Researcher: Which surface does this nanobody cover on its target, a putative anti-sigma factor antagonist from Ilumatobacter?

The target sequence is: MREPSGQLDLEIVVRGEIGHPRAELRVAGEFDRLQVGRFDKAATALSEAIEQLTVDLSRTTIIDSAALGSLVRLRHALDRRGCTLRVVVATPFQETVLRVSGLFDFLGVEVGDRP

The starting nanobody is: QVQLVESGGGLVQAGASLRLSCAASGSTSNIRIIKTGWYRQAPGKQRELVAAILGDGGLKNYADSVKGRFTISRDRAKNMVYLQMNSLKPEDTAVYYCNFLVLRNSNLDDSWGQGTQVTVSS

The two are predicted to dock like this:
């Protein structure tokens, strides 16, 4: 029996006021090369109807170079649409990955409370 | 999968009204509907948002060009979404597409209808 590996769970919360919709895309589990397609599809579809997208990485256990590439591409796409991107991390591992990659400031990463 | 069928398009004169309907069918049980909306695409232009309802609270968002003239609504029991289009203008001429963004078992399903033509003559 083959067990699945590389699980990524996505949760979506819609917020905001009339005319100023916002969404939070919460990412849990392994955010890696095998899963970036699901993330990209979700982020793109949400961004079309909102003015701010928060990507909450606080429950991720893996973030690899493909995932970082996905976030960079998302930042550029949202800039073109006038949709603000926020990225939230919570653990020292997550923070370190973003800092070592050189993307912490570029992505405007915020360190949130640990769940 | 959710399948979407639009209806209600047609040819009308400027100033007239039309009501578009979108029926969702297929595997609609045990899904969370994140967004329902109407988009349009005129020849040679990019598809643009017209109106959307987001989340369970029914947060509505309209393109500036249609505010005050178009109203989006939904019937959750029938999985229907509607677009009431009043005071139609020639610039509203486009193919109108219904869109449902649904979450099923942590997977997003971004479903689109085939479109219904709206033509507004001057």

Modeller: It covers a helix, the neighbouring strands and a loop. The binder's CDR1 and CDR3 meet the target around Ile12 and Ala45, while CDR2 lies against target Pro21 and the loop before it. All structures and binding effects here are computed, not measured. Numbering is sequential along each chain rather than by an antibody scheme.

Researcher: Which way does affinity move with L103Q+L108I, in CDR3?

Modeller: Sharply upward, by prediction, so this mutant becomes the baseline, the design that swaps are added to and judged against. Binder Leu103 only grazes target Leu10, whereas glutamine hydrogen-bonds to the backbone of Leu10 and Ile12. Binder Ile108 keeps leucine's packing against target Ile12 and Ala42 and adds Leu10. An amide plausibly suits exposed strand backbone, but neither swap can be credited alone.

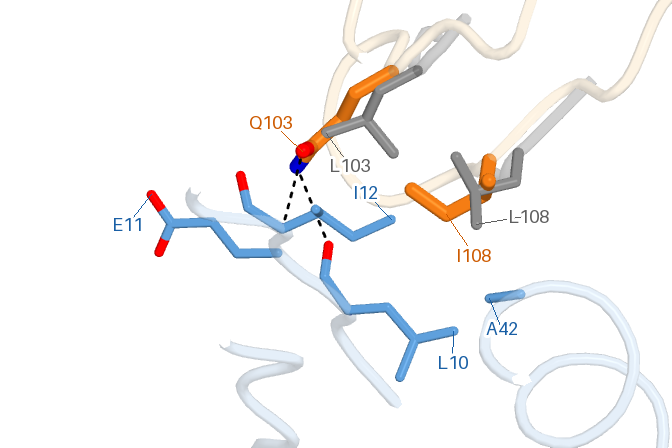
L103Q+L108I is shown with old side chains in gray, new ones in orange, and target Leu10, Glu11, Ile12 and Ala42 in blue. In every panel, a dashed line is a polar contact in that particular model; only those that persist from model to model count as bonds in the text.

Researcher: Is G57R, in CDR2, worth pursuing?

Modeller: Yes, it is predicted to bind better, and it joins the baseline. Glycine makes no lasting contact, while arginine hydrogen-bonds to the target's Gly16 backbone and forms a salt bridge with Glu17. Elsewhere, binder Ser106 gains a backbone bond to target Leu10, and binder Arg47 loses its salt bridge to target Glu48.

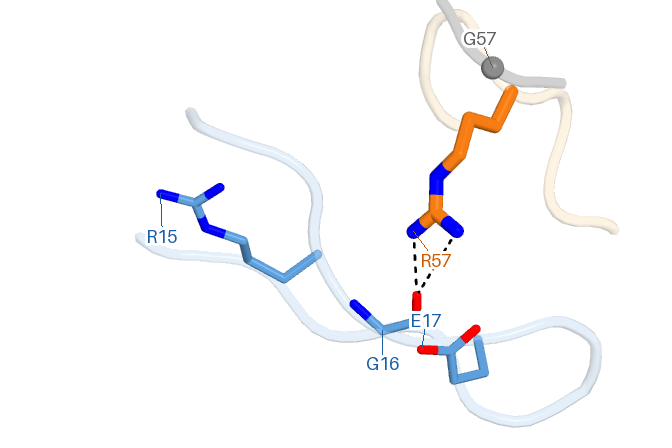
G57R is shown with target Arg15, Gly16 and Glu17.

Researcher: Does D110E, in CDR3, lose affinity?

Modeller: No, it gains predicted affinity and is kept. Both acids rest against target Ala45, and glutamate also comes near the like charge of target Glu48, so the contacts don't explain the gain.

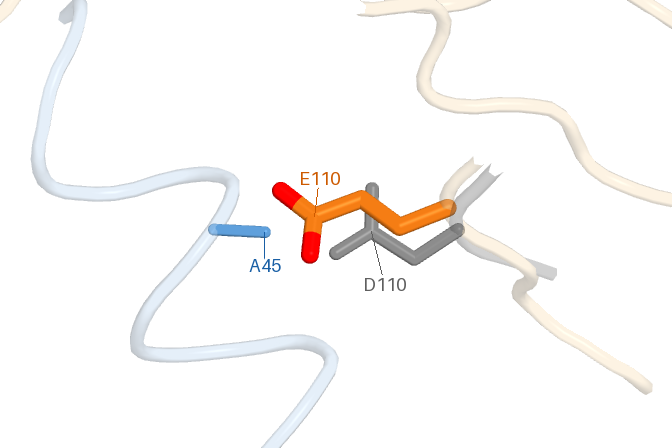
D110E is shown with target Ala45.

Researcher: What is the expected effect of K35L+N61F, in CDR1 and CDR2?

Modeller: Much weaker binding is expected, so the baseline stands. Binder Lys35 and Asn61 hydrogen-bond to the backbone of target Ala45 and Ala49 respectively, which hydrocarbon side chains cannot do. Binder Tyr39 also loses its hold on target Glu48. This end of the helix seems to want polar partners.

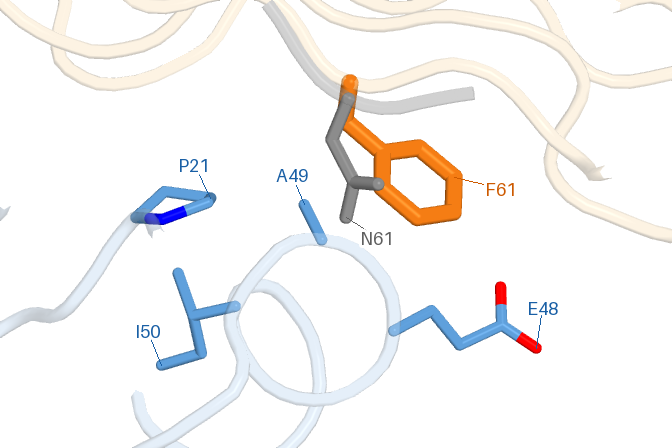
N61F is shown with target Pro21, Glu48, Ala49 and Ile50.

Researcher: Where does affinity go with L101D, in CDR3?

Modeller: Steeply down in the prediction, and the swap is dropped. Leucine lies against target Ala45 and Leu46, while aspartate keeps only Ala45. Binder Lys35 and Gln103 each lose a bond to target backbone too. Burying a charge on this nonpolar patch is probably costly.

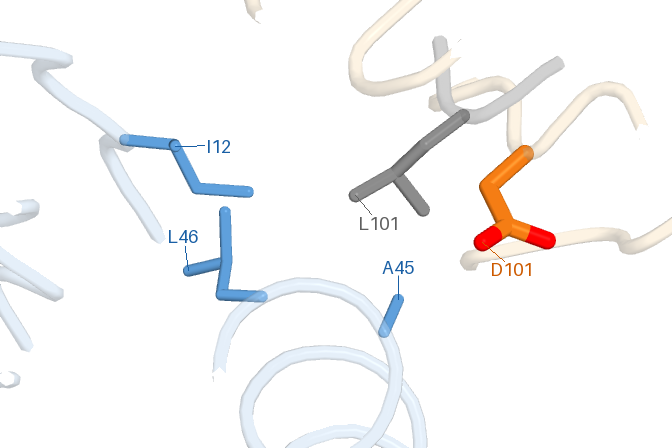
L101D is shown with target Ile12, Ala45 and Leu46.

Researcher: Is R57G+S106N, in CDR2 and CDR3, worth taking forward?

Modeller: No, it is modelled to bind worse. Glycine gives up the bond to target Gly16. Binder Asn106 hydrogen-bonds to target Glu3 and Asp9 but lacks serine's backbone pairing with Leu10. Undoing the helpful arginine probably contributes, though the two effects aren't separated.

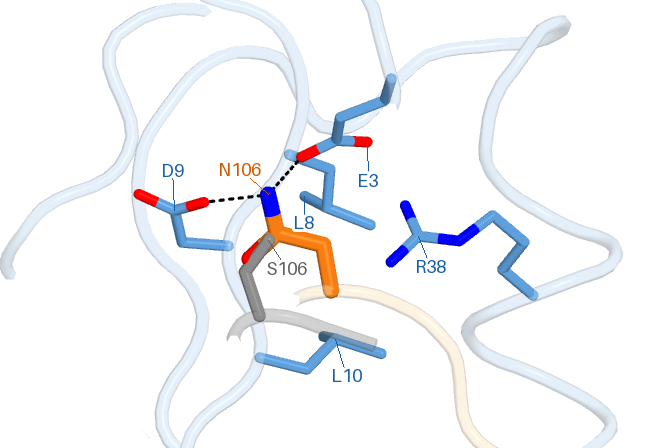
S106N is shown with target Glu3, Asp9, Leu10 and Arg38.

Researcher: Does N30T, in CDR1, cost any affinity?

Modeller: No, predicted affinity is about the same, and the baseline keeps asparagine. Neither side chain makes steady contact with the target, which probably explains the indifference.

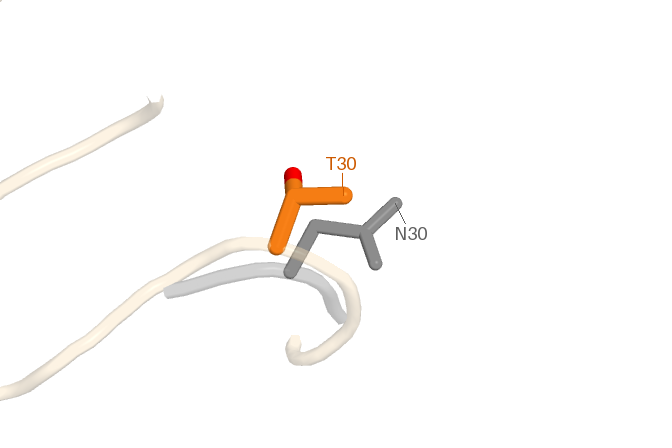
N30T is shown with no target residue close enough to draw.

Researcher: What should I expect from I34F, also in CDR1?

Modeller: A large predicted loss, so isoleucine stays. The ring still touches target Ile12, but binder Arg32 and Gln103 both lose their hydrogen bonds to that residue's backbone. The extra bulk may push these neighbours off the strand.

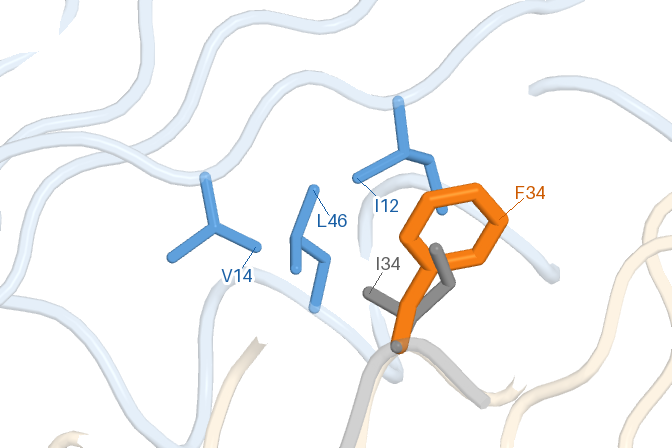
I34F is shown with target Ile12, Val14 and Leu46.

Researcher: Which direction does E110M, in CDR3, take affinity?

Modeller: Far downward, as computed, so glutamate stays. Methionine keeps the contact with target Ala45 and removes the like charge near Glu48, which looks harmless. Again the contacts don't account for the result.

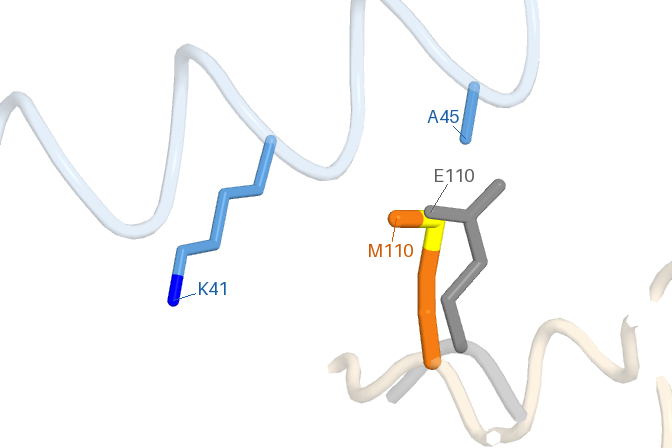
E110M is shown with target Lys41 and Ala45.

Researcher: Is K35I+Q103W+N105I+N107E, across CDR1 and CDR3, worth pursuing?

Modeller: No, this mutant is predicted to bind far worse. Binder Ile35 and Trp103 offer packing in place of hydrogen bonds to target backbone, and Ile105 loses a faint contact with target Leu10. Binder Glu107 only brushes target Arg38 despite the opposite charge, whereas asparagine hydrogen-bonds to it. The lost bonds are a likely cause, but no single swap can be blamed.

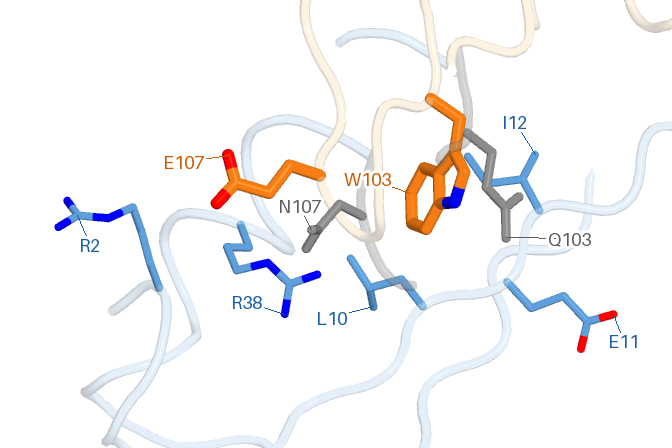
Q103W+N107E is shown with target Leu10, Glu11, Ile12 and Arg38.

Researcher: Does L101Q, in CDR3, lose affinity?

Modeller: Yes, predicted affinity falls, and leucine remains. Glutamine bonds to the backbone of target Ala42 but gives up the packing on Ala45 and Leu46. With both polar replacements faring worse, this position appears to need a hydrophobic side chain.

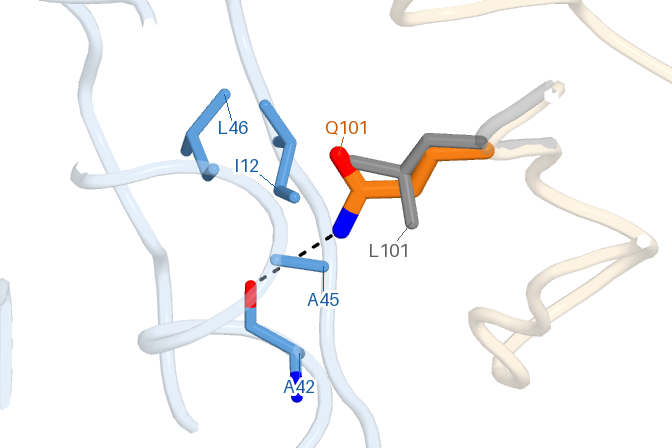
L101Q is shown with target Ile12, Ala42, Ala45 and Leu46.

Researcher: In short, what is the expected effect of L59Q, in CDR2?

Modeller: It is expected to diminish binding and is left out. Leucine covers target Glu17, Ile18 and Pro21. Glutamine retains Pro21 and bonds to the backbone of target Arg15 and Gly16, which apparently doesn't repay the lost packing.

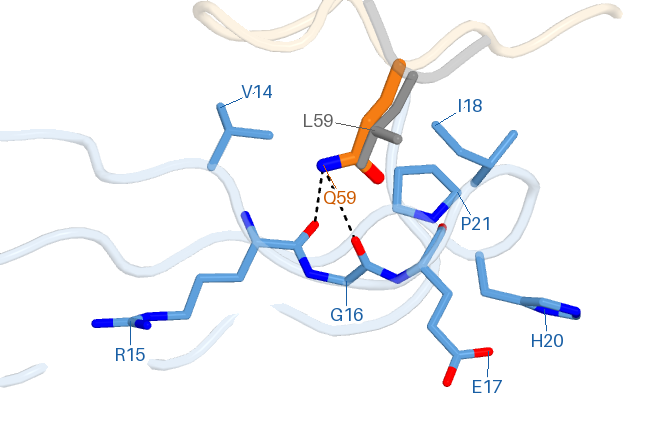
L59Q is shown with target Arg15, Gly16, Glu17, Ile18 and Pro21.

Researcher: Which way does affinity move with A52V+R57K+N61T+S106R, across CDR2 and CDR3?

Modeller: Upward in the prediction, making this mutant the baseline. Binder Arg106 forms a salt bridge with target Asp9 and keeps the backbone pairing with Leu10, though the bond to Arg38 goes. Binder Thr61 preserves the bond to target Ala49 and adds packing there. Binder Val52, like alanine, only skims Ala49, and binder Lys57 loses arginine's bond to target Gly16. The salt bridge and packing may outweigh the losses, but no swap is isolated.

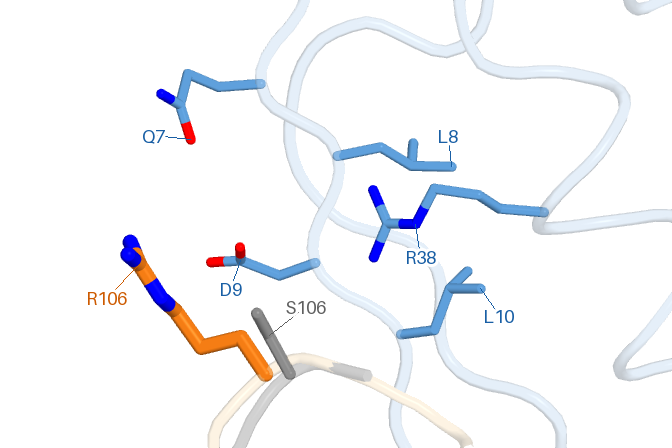
S106R is shown with target Asp9, Leu10 and Arg38.

Researcher: Is T61M+N107R, in the same loops, worth keeping?

Modeller: No, its computed binding is worse. Methionine cannot supply threonine's hydrogen bond to target Ala49. Binder Arg107 replaces a bond to target Arg38 with a nearby positive charge, which probably repels it.

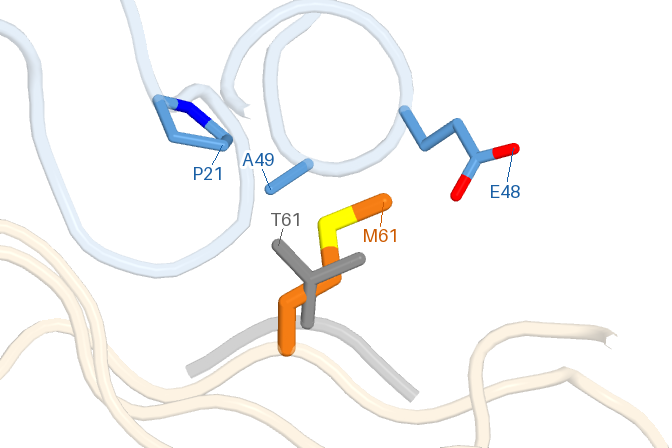
T61M is shown with target Pro21, Glu48 and Ala49.

Researcher: Does I34Q, in CDR1, give up affinity?

Modeller: Yes, a loss is predicted, so the baseline holds. Glutamine touches target Ile12 and bonds to its backbone, but binder Arg32 loses its own bond there. The swap seems merely to exchange one bond for another while making the contact less hydrophobic.

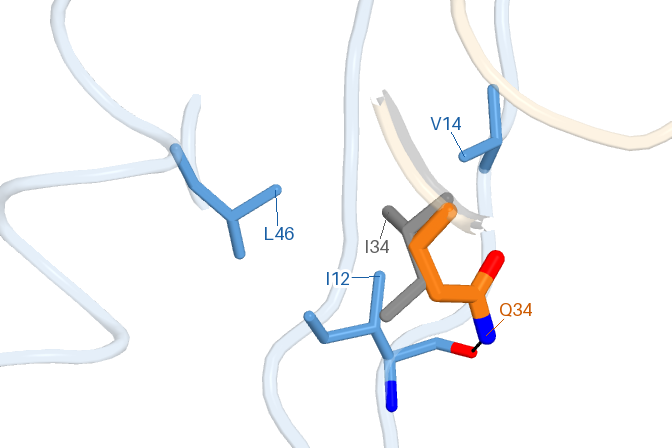
I34Q is shown with target Ile12, Val14 and Leu46.

Researcher: What effect is expected from N107Q, in CDR3?

Modeller: Essentially none on predicted binding, and asparagine stays. The longer amide loses the hydrogen bond to target Arg38, touching it and Leu10 only lightly. That bond therefore looks dispensable.

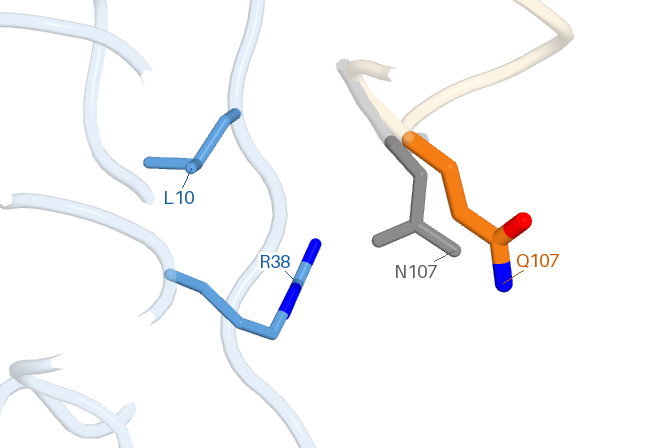
N107Q is shown with target Leu10 and Arg38.

Researcher: Where does affinity move with L54W, in CDR2?

Modeller: Sharply downward, by prediction, so leucine is retained. Tryptophan keeps the contacts with target Val14, Pro21 and Ala49 and adds Leu46 and Ile50. However, binder Thr61 loses its bond to target Ala49, and binder Gln103 and Ile108 come away from target Glu11. The large ring may wedge the surfaces apart.

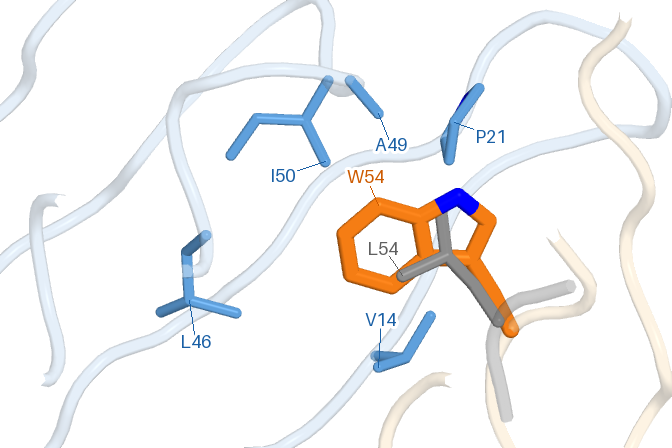
L54W is shown with target Val14, Pro21, Leu46, Ala49 and Ile50.

Researcher: Which design comes out best overall?

Modeller: The one carrying A52V+G57K+N61T+L103Q+S106R+L108I+D110E. It is predicted to bind far better than the start, with a confidently modelled interface.

Its sequence is: QVQLVESGGGLVQAGASLRLSCAASGSTSNIRIIKTGWYRQAPGKQRELVAVILGDKGLKTYADSVKGRFTISRDRAKNMVYLQMNSLKPEDTAVYYCNFLVQRNRNIDESWGQGTQVTVSS

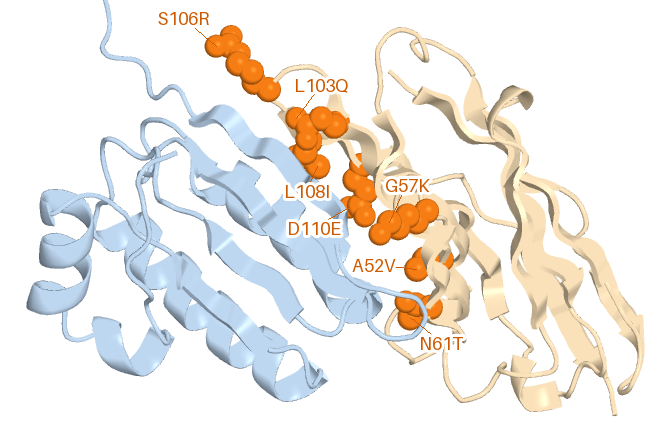
The final complex is shown with the target in pale blue, the binder in pale orange and side chains that differ from the start as orange spheres.

Researcher: What does this target want from a binder?

Modeller: The predictions favor hydrogen-bond donors facing its exposed backbone: binder Arg32 and Gln103 along the target strand at Leu10 and Ile12, and binder Lys35 and Thr61 along the helix at Ala45 and Ala49. They favor medium-sized aliphatic side chains for packing, namely binder Ile34, Leu54, Leu59, Leu101 and Ile108. Positive residues at binder positions 57 and 106 appear to suit the surface near target Glu17 and Asp9, and glutamate is preferred at binder 110 for unclear reasons.

They argue against large aromatics at binder 34 and 54, polar side chains at 34, 59 and 101, and methionine at 110. Less certainly, since the evidence comes from combined swaps, they also disfavor hydrophobic replacements at binder 35, 61 and 103, and a positive charge beside target Arg38.